Antibody Fv variants against a head-tail connector protein

A methionine on a helix of the target, a head-tail connector protein, sits among aromatic side chains of the starting antibody Fv. All structures and binding effects here are model predictions, and experiments might show otherwise.

Target sequence: MAETELLDDVKEFMKIDGDEENVTVKSLVMAAKPFIYSKTNYRFDYFKDLEGKPMENAQALLALKMLCLHWYENREPVGSGELIAMSLNSMIIHLQIEYGGFDYAAI

Starting Fv: VH: QVQLVQSGAEVKKPGSSVKVSCKASGYTFTDHFMHWVRQAPGQGLEWIGVIDPEDGNTAYNQKFKGRATITADKSTSTAYMELSSLRSEDTAVYYCARIYYSYDLSVWLFDVWGQGTLVTVSS VL: QIQLTQSPSSLSASVGDRVTITCSASSSINFFYWYQQKPGKAPKAWIYKASNLVSGVPSRFSGSGSGTDYTLTISSLQPEDFATYYCQQDDPPHVTFGGGTKVEIK

In silico complex, binder last:
Amino acid sequence: MAETELLDDVKEFMKIDGDEENVTVKSLVMAAKPFIYSKTNYRFDYFKDLEGKPMENAQALLALKMLCLHWYENREPVGSGELIAMSLNSMIIHLQIEYGGFDYAAI
Amino acid sequence: QVQLVQSGAEVKKPGSSVKVSCKASGYTFTDHFMHWVRQAPGQGLEWIGVIDPEDGNTAYNQKFKGRATITADKSTSTAYMELSSLRSEDTAVYYCARIYYSYDLSVWLFDVWGQGTLVTVSS
Amino acid sequence: QIQLTQSPSSLSASVGDRVTITCSASSSINFFYWYQQKPGKAPKAWIYKASNLVSGVPSRFSGSGSGTDYTLTISSLQPEDFATYYCQQDDPPHVTFGGGTKVEIK
């Protein structure tokens, strides 16, 4: 997925209109990708389809969007973010099972 | 060589404004966010805000909202931080700092800092 | 807003001493760093991901911790380690620093 498409997809998921918060959303995406990699061994921006276009695992994309939304909401003085984090942990575990043994150097 | 070179020291009166510059060289200016951090004498580091030089979008520490304005000029590879309504507690060294991002190392940290600009606010 | 509390704010120690400084977060954090700053100089990245040394950092430095409680340890203090150490966390795009720990040589 192109960076512009990903930014728009994340913003739509987070219900953010306009461009005033683009640096915030980009910062969250930049943090979420290596976080998911460190927890699951899944690398964003690695996998391609047969035509060489970027192709991401759908659960990984959802986990990224959930993580960005979680961090976005939890800098507010409201306690609901811990429930979102628990749902996210379940998604992380599923990705760990799927990608935990993947060897990027073997390819 | 990646470098951030800041403008020189300033002495200001309370109620006035200061604009500090940070000229980047040795890398593609629009590929990295630029942050501003200050340090009062004998005190710790305090984050002011960030700019994406590509599109000019910013985010600020709430403490500085309404007083700080961060801008970037792509044609000169220069970032600016302006602080208005200065008070004596704004006396500090002001730094610009670039974010280093490494996907493979899972790291996001400030790798290059400007030399700092002392702003002194006194009556 | 996550607050970082460093302890102690300053300490004096002799060359060869083991030094431990702590950083406590008001809630669990995911991205944790240490910076070293010498007088008159900009900070330098020192430890990333709580425990990984930045290239060129001496092996006498170590970091540990997770969740809310983090430590930086110098196993045998050297004269060049005289500096102030800051912890940092990220709440993207926001950045928070601890108050710093000044390490002075006796």

Numbering is sequential along each chain, and antibody residues are marked heavy or light. The methionine is target Met30. The heavy chain also reaches target Val23, Lys26 and Arg43, while the light chain meets target Ala31 and Arg75. Each design is made from, and compared with, the parent sequence, meaning the best so far.

The first design changes light histidine 94 to tyrosine in CDR-L3, where the histidine only grazes target Arg75. The variant is predicted to bind more tightly than the parent sequence. Tyrosine rests against Arg75, probably because its larger ring reaches the arginine more easily. The substitution is kept.

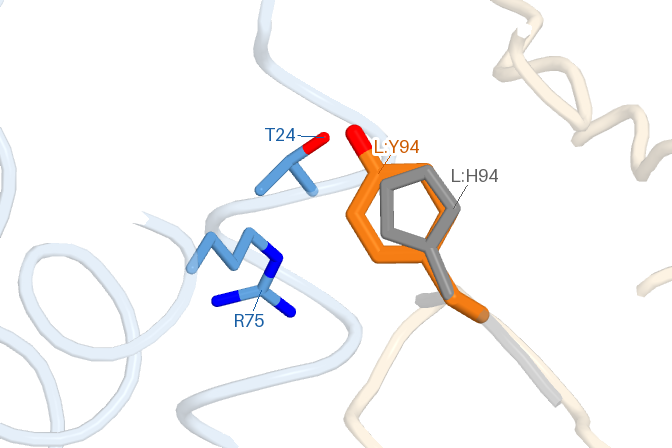
Light histidine 94 (gray) to tyrosine (orange), with target Thr24 and Arg75 in blue. Here and below, any dashes link polar atoms that lie close in one sampled model; the text counts only contacts that most of the models share.

The next design pairs heavy serine 106 to leucine in CDR-H3 with light proline 93 to glutamine in CDR-L3. The serine brushes target Pro34 and Tyr37, and the proline lies against target Thr24. The pair is expected to leave the antibody binding far less tightly, and is dropped. Both new side chains touch more of the target, with glutamine hydrogen bonding to Arg75 and the Trp71 backbone. However, Arg75 loses its salt bridge to light Asp91 and its hydrogen bond to the light Pro92 backbone. Removing the proline may distort the loop, though neither substitution is tested alone.

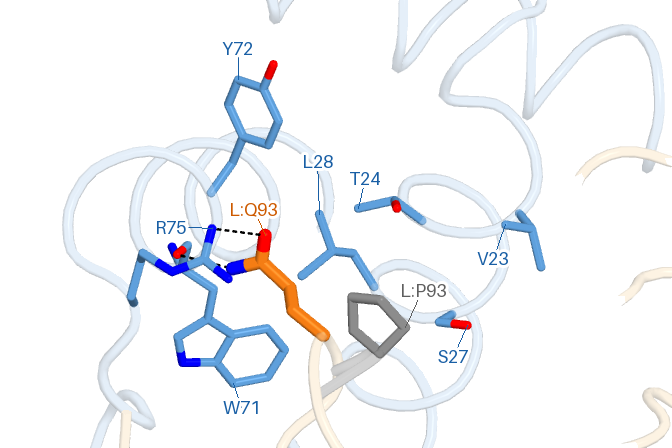
Light proline 93 to glutamine, with target Thr24, Leu28, Trp71 and Arg75.

Heavy threonine 58 to alanine alters a CDR-H2 residue at the edge of target Val23. Relative to the parent sequence, the modelled association is about the same. Alanine is equally peripheral, and although heavy Ser106 now meets target Pro34, the parent sequence stands.

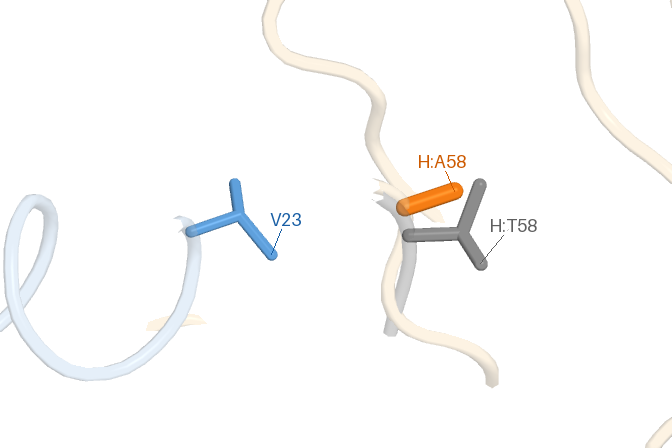
Heavy threonine 58 to alanine, with target Val23.

Heavy isoleucine 99 to leucine changes a CDR-H3 residue that has no consistent contact with the target. The predicted complex is tighter, and leucine is carried forward. It only skims target Met30, so direct contacts do not explain the gain.

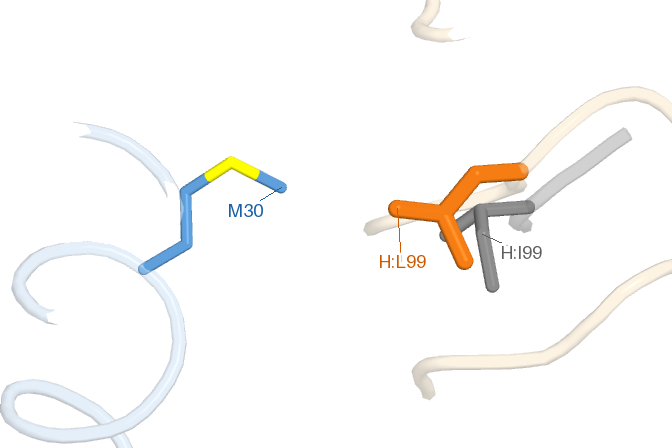
Heavy isoleucine 99 to leucine, with target Met30.

Heavy asparagine 57 to serine comes together with heavy tryptophan 108 to methionine. The asparagine, in CDR-H2, touches target Val23 and hydrogen bonds to the backbone of Asp19, Glu20, Asn22 and Val23. The tryptophan, in CDR-H3, touches target Ala31. The pair is predicted to leave the antibody binding more tightly, and both are kept. Serine sits against Asn22 and Val23, retaining the Val23 backbone bond, while methionine covers target Met30 and Ala31. Heavy Asp52 now touches Val23, and heavy Asp55 hydrogen bonds to Asn22. Smaller side chains may let the loops settle closer, but the credit cannot be divided.

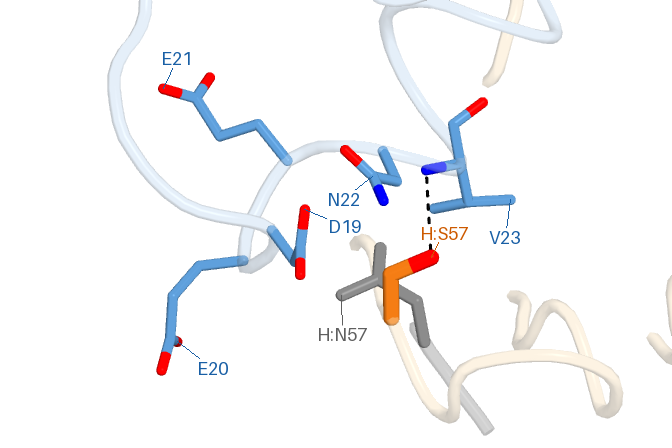
Heavy asparagine 57 to serine, with target Asp19 through Val23.

Another design combines heavy serine 106 to phenylalanine with light asparagine 30 to leucine in CDR-L1. The serine grazes target Pro34, and the asparagine contacts target Phe35. The computed association is essentially unaltered, so neither is kept. Phenylalanine covers target Pro34 and Tyr37, and leucine reaches Val78 as well as Phe35, while light Asp91 loses its close fit to target Arg75. Gains and losses may cancel.

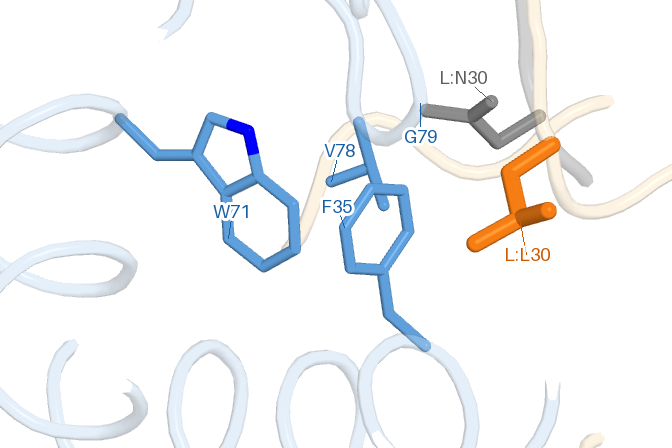
Light asparagine 30 to leucine, with target Phe35, Trp71 and Val78.

Light aspartate 91 to serine replaces a CDR-L3 residue that lies against target Arg75, holding it by a salt bridge and a backbone hydrogen bond. The variant is predicted to bind about as tightly as the parent sequence, which stays. Serine gives up those contacts and touches target Pro77, suggesting that the salt bridge contributes little net energy.

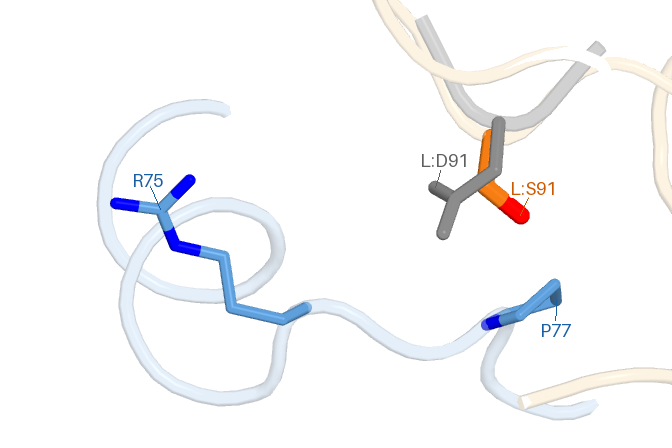
Light aspartate 91 to serine, with target Arg75 and Pro77.

Light aspartate 91 to glutamine replaces the same partner of target Arg75 with a longer, neutral side chain. Binding is expected to remain about as tight, and aspartate stays. Glutamine lies along Arg75 and hydrogen bonds to its backbone, which may offset the lost charge pair.

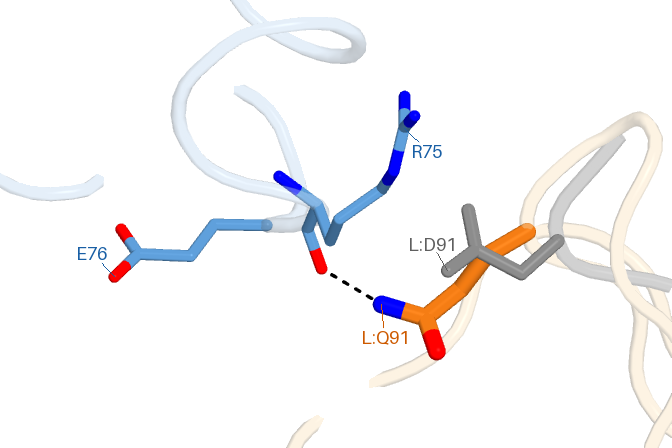
Light aspartate 91 to glutamine, with target Arg75 and Glu76.

Light tyrosine 94 to aspartate swaps the ring resting on target Arg75 for an acid. The modelled association hardly changes, and tyrosine remains. Aspartate makes only glancing contact, as histidine does, but its negative charge may compensate by attracting the arginine from a distance.

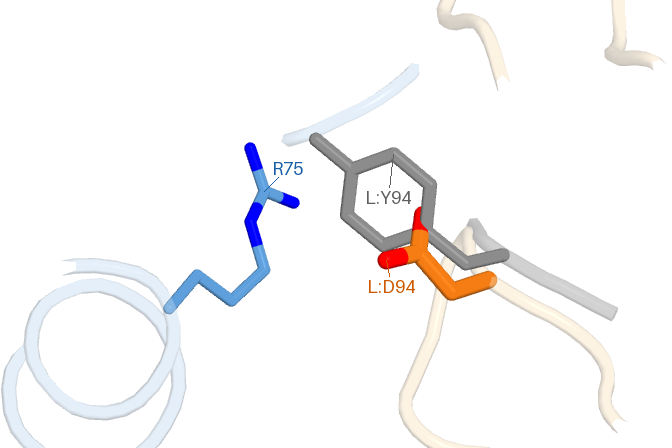
Light tyrosine 94 to aspartate, with target Arg75.

Heavy serine 106 to phenylalanine is next paired with light aspartate 91 to asparagine, altering the faint contact with target Pro34 and the salt bridge to target Arg75. The predicted complex is about as tight as that of the parent sequence, and neither is adopted. Phenylalanine again covers target Pro34 and Tyr37, and asparagine hydrogen bonds to the Arg75 backbone. In both pairings, the added ring appears to bring no net benefit.

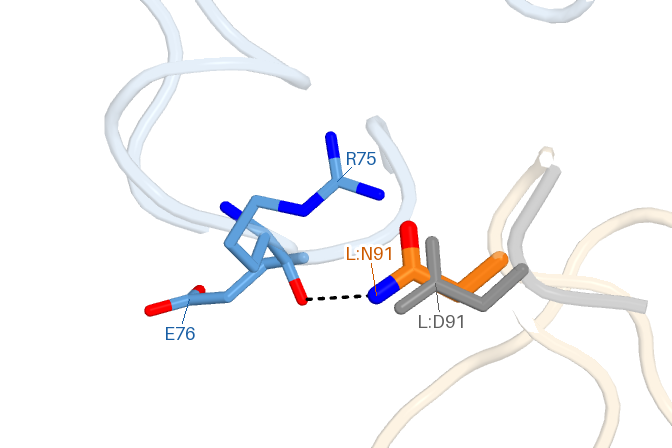
Light aspartate 91 to asparagine, with target Arg75 and Glu76.

Heavy tyrosine 103 to leucine removes a CDR-H3 ring that contacts target Lys33, Pro34, Arg43 and Phe44, with a hydrogen bond to the Phe44 backbone. This is expected to leave the antibody binding about as tightly, so tyrosine stays. Leucine loses the bond and trades Arg43 for target Asp45. Nonpolar bulk may be enough here.

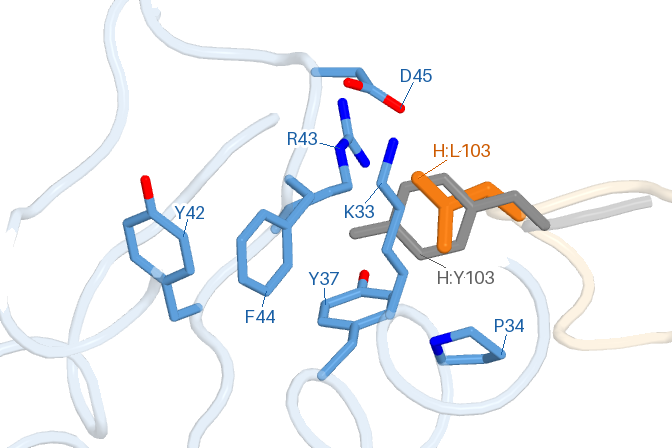
Heavy tyrosine 103 to leucine, with target Lys33, Pro34, Arg43, Phe44 and Asp45.

Light phenylalanine 31 to tyrosine adds a hydroxyl to the CDR-L1 ring on target Ala31. Relative to the parent sequence, the computed association is much the same, and the substitution is not kept. Tyrosine adds hydrogen bonds to the backbone of target Ala31 and Phe35, which perhaps only repay the cost of taking the hydroxyl out of water.

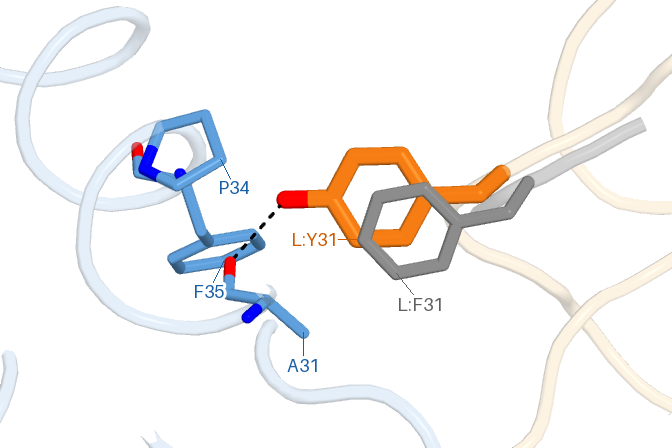
Light phenylalanine 31 to tyrosine, with target Ala31, Pro34 and Phe35.

Light tyrosine 94 to tryptophan enlarges the ring against target Arg75. The variant is predicted to bind about as tightly as the parent sequence, which is retained. Tryptophan makes the same contact, so tyrosine probably already offers as much surface as the arginine can use.

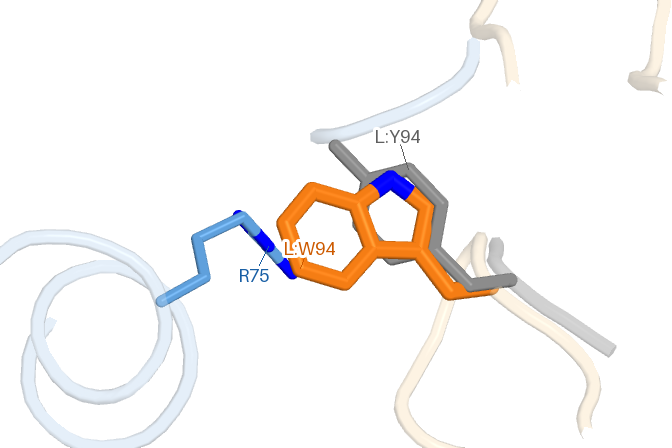
Light tyrosine 94 to tryptophan, with target Arg75.

Heavy aspartate 52 to serine changes a CDR-H2 residue that touches target Val23 and forms a salt bridge with target Lys26. Expected binding is about as tight, and aspartate stays. Serine keeps the Val23 contact and hydrogen bonds to Lys26, while heavy Glu54 picks up a salt bridge to that lysine, plausibly covering the loss.

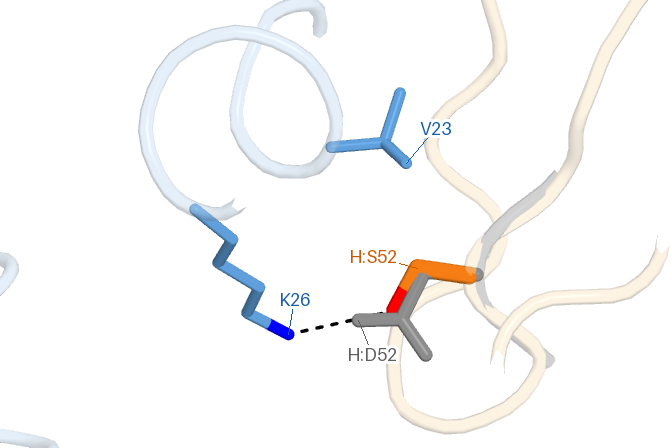
Heavy aspartate 52 to serine, with target Val23 and Lys26.

Heavy tyrosine 103 to isoleucine replaces the ring lying among target Lys33, Pro34, Arg43 and Phe44. The modelled association is little altered, and the parent sequence stands. Isoleucine loses Pro34 and the Phe44 backbone bond but reaches target Asp45, again suggesting that this patch accepts different hydrophobic shapes.

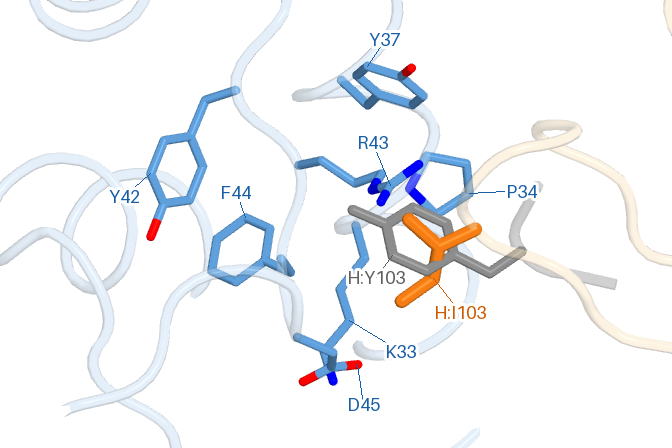
Heavy tyrosine 103 to isoleucine, with target Lys33, Arg43, Phe44 and Asp45.

Heavy phenylalanine 33 to glutamine replaces the CDR-H1 ring spanning target Val23, Lys26 and Met30. The predicted complex is about equally tight, and phenylalanine remains. Glutamine keeps Val23 and hydrogen bonds to target Ser27, and heavy Glu54 again pairs with Lys26. These polar gains may balance the lost nonpolar surface.

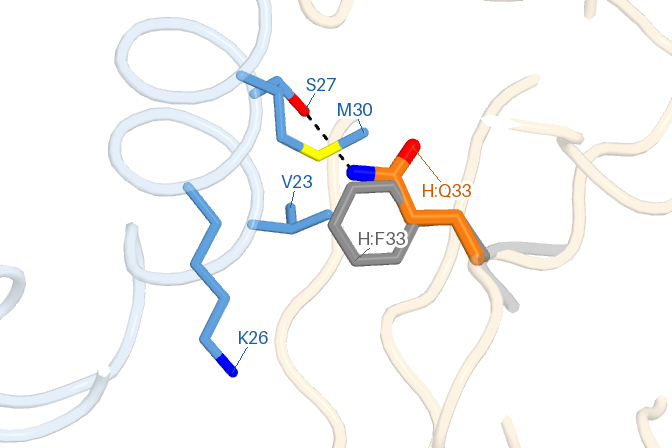
Heavy phenylalanine 33 to glutamine, with target Val23, Lys26, Ser27 and Met30.

Heavy serine 57 to phenylalanine is combined with heavy aspartate 104 to tyrosine in CDR-H3. The serine fits against target Asn22 and Val23, and the aspartate forms a salt bridge with target Arg43. The pair is predicted to leave the antibody binding less tightly, and is dropped. Phenylalanine lies on target Asp19 and Glu20 instead, and heavy Phe33, Val50 and Asp52 all lose Val23. Tyrosine touches Arg43 and hydrogen bonds to the target Asp45 backbone, but the salt bridge is gone. The ring at heavy 57 may prop the antibody away from Val23, though either substitution could be responsible.

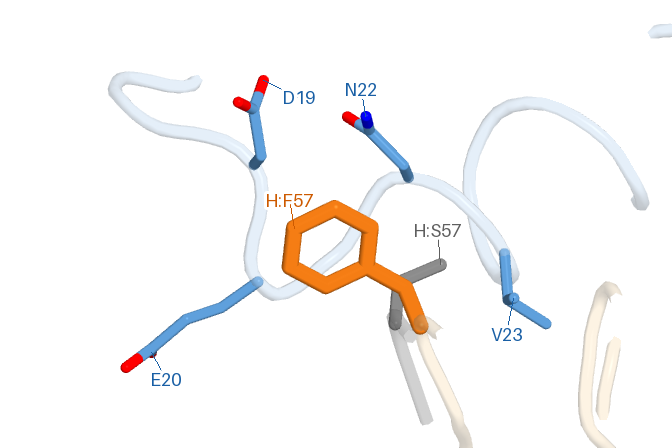
Heavy serine 57 to phenylalanine, with target Asp19, Glu20, Asn22 and Val23.

The best design overall carries light histidine 94 to tyrosine, heavy isoleucine 99 to leucine, heavy asparagine 57 to serine and heavy tryptophan 108 to methionine. It is predicted to bind far more tightly than the starting Fv, with a confidently modelled interface.

Best sequence: VH: QVQLVQSGAEVKKPGSSVKVSCKASGYTFTDHFMHWVRQAPGQGLEWIGVIDPEDGSTAYNQKFKGRATITADKSTSTAYMELSSLRSEDTAVYYCARLYYSYDLSVMLFDVWGQGTLVTVSS VL: QIQLTQSPSSLSASVGDRVTITCSASSSINFFYWYQQKPGKAPKAWIYKASNLVSGVPSRFSGSGSGTDYTLTISSLQPEDFATYYCQQDDPPYVTFGGGTKVEIK

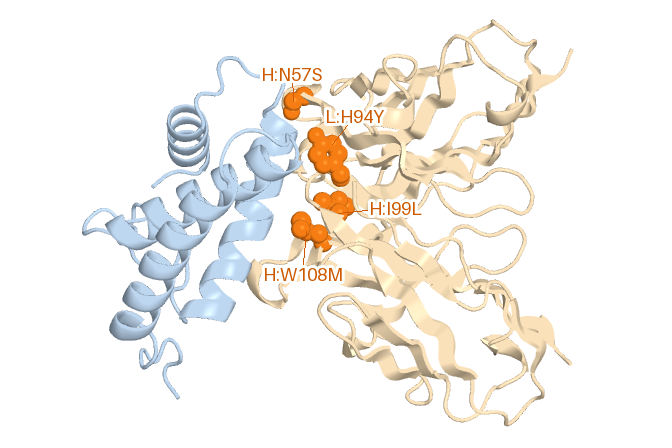
The whole complex, with the target pale blue, the antibody pale orange and side chains that differ from the start as orange spheres.

The predictions favor a close fit along the target from Asn22 to Ala31. That means a small serine at heavy 57 together with a flexible methionine at heavy 108, leucine rather than isoleucine at heavy 99, and CDR-H2 acids near target Lys26. Heavy Phe33 and Tyr101 also cover target Met30, although glutamine can stand in for the former. At target Arg75, the predictions prefer tyrosine to histidine at light 94, with tryptophan or aspartate doing about as well as tyrosine.

Heavy 103 accepts aromatic or branched hydrophobic side chains, and neither light 91 nor heavy 52 needs its charge when changed alone. Extra contacts from heavy 106, light 30 or light 31 bring no predicted gain in the designs tried. On the evidence of paired substitutions only, the predictions favor keeping light Pro93 and heavy Asp104, and avoiding bulk at heavy 57.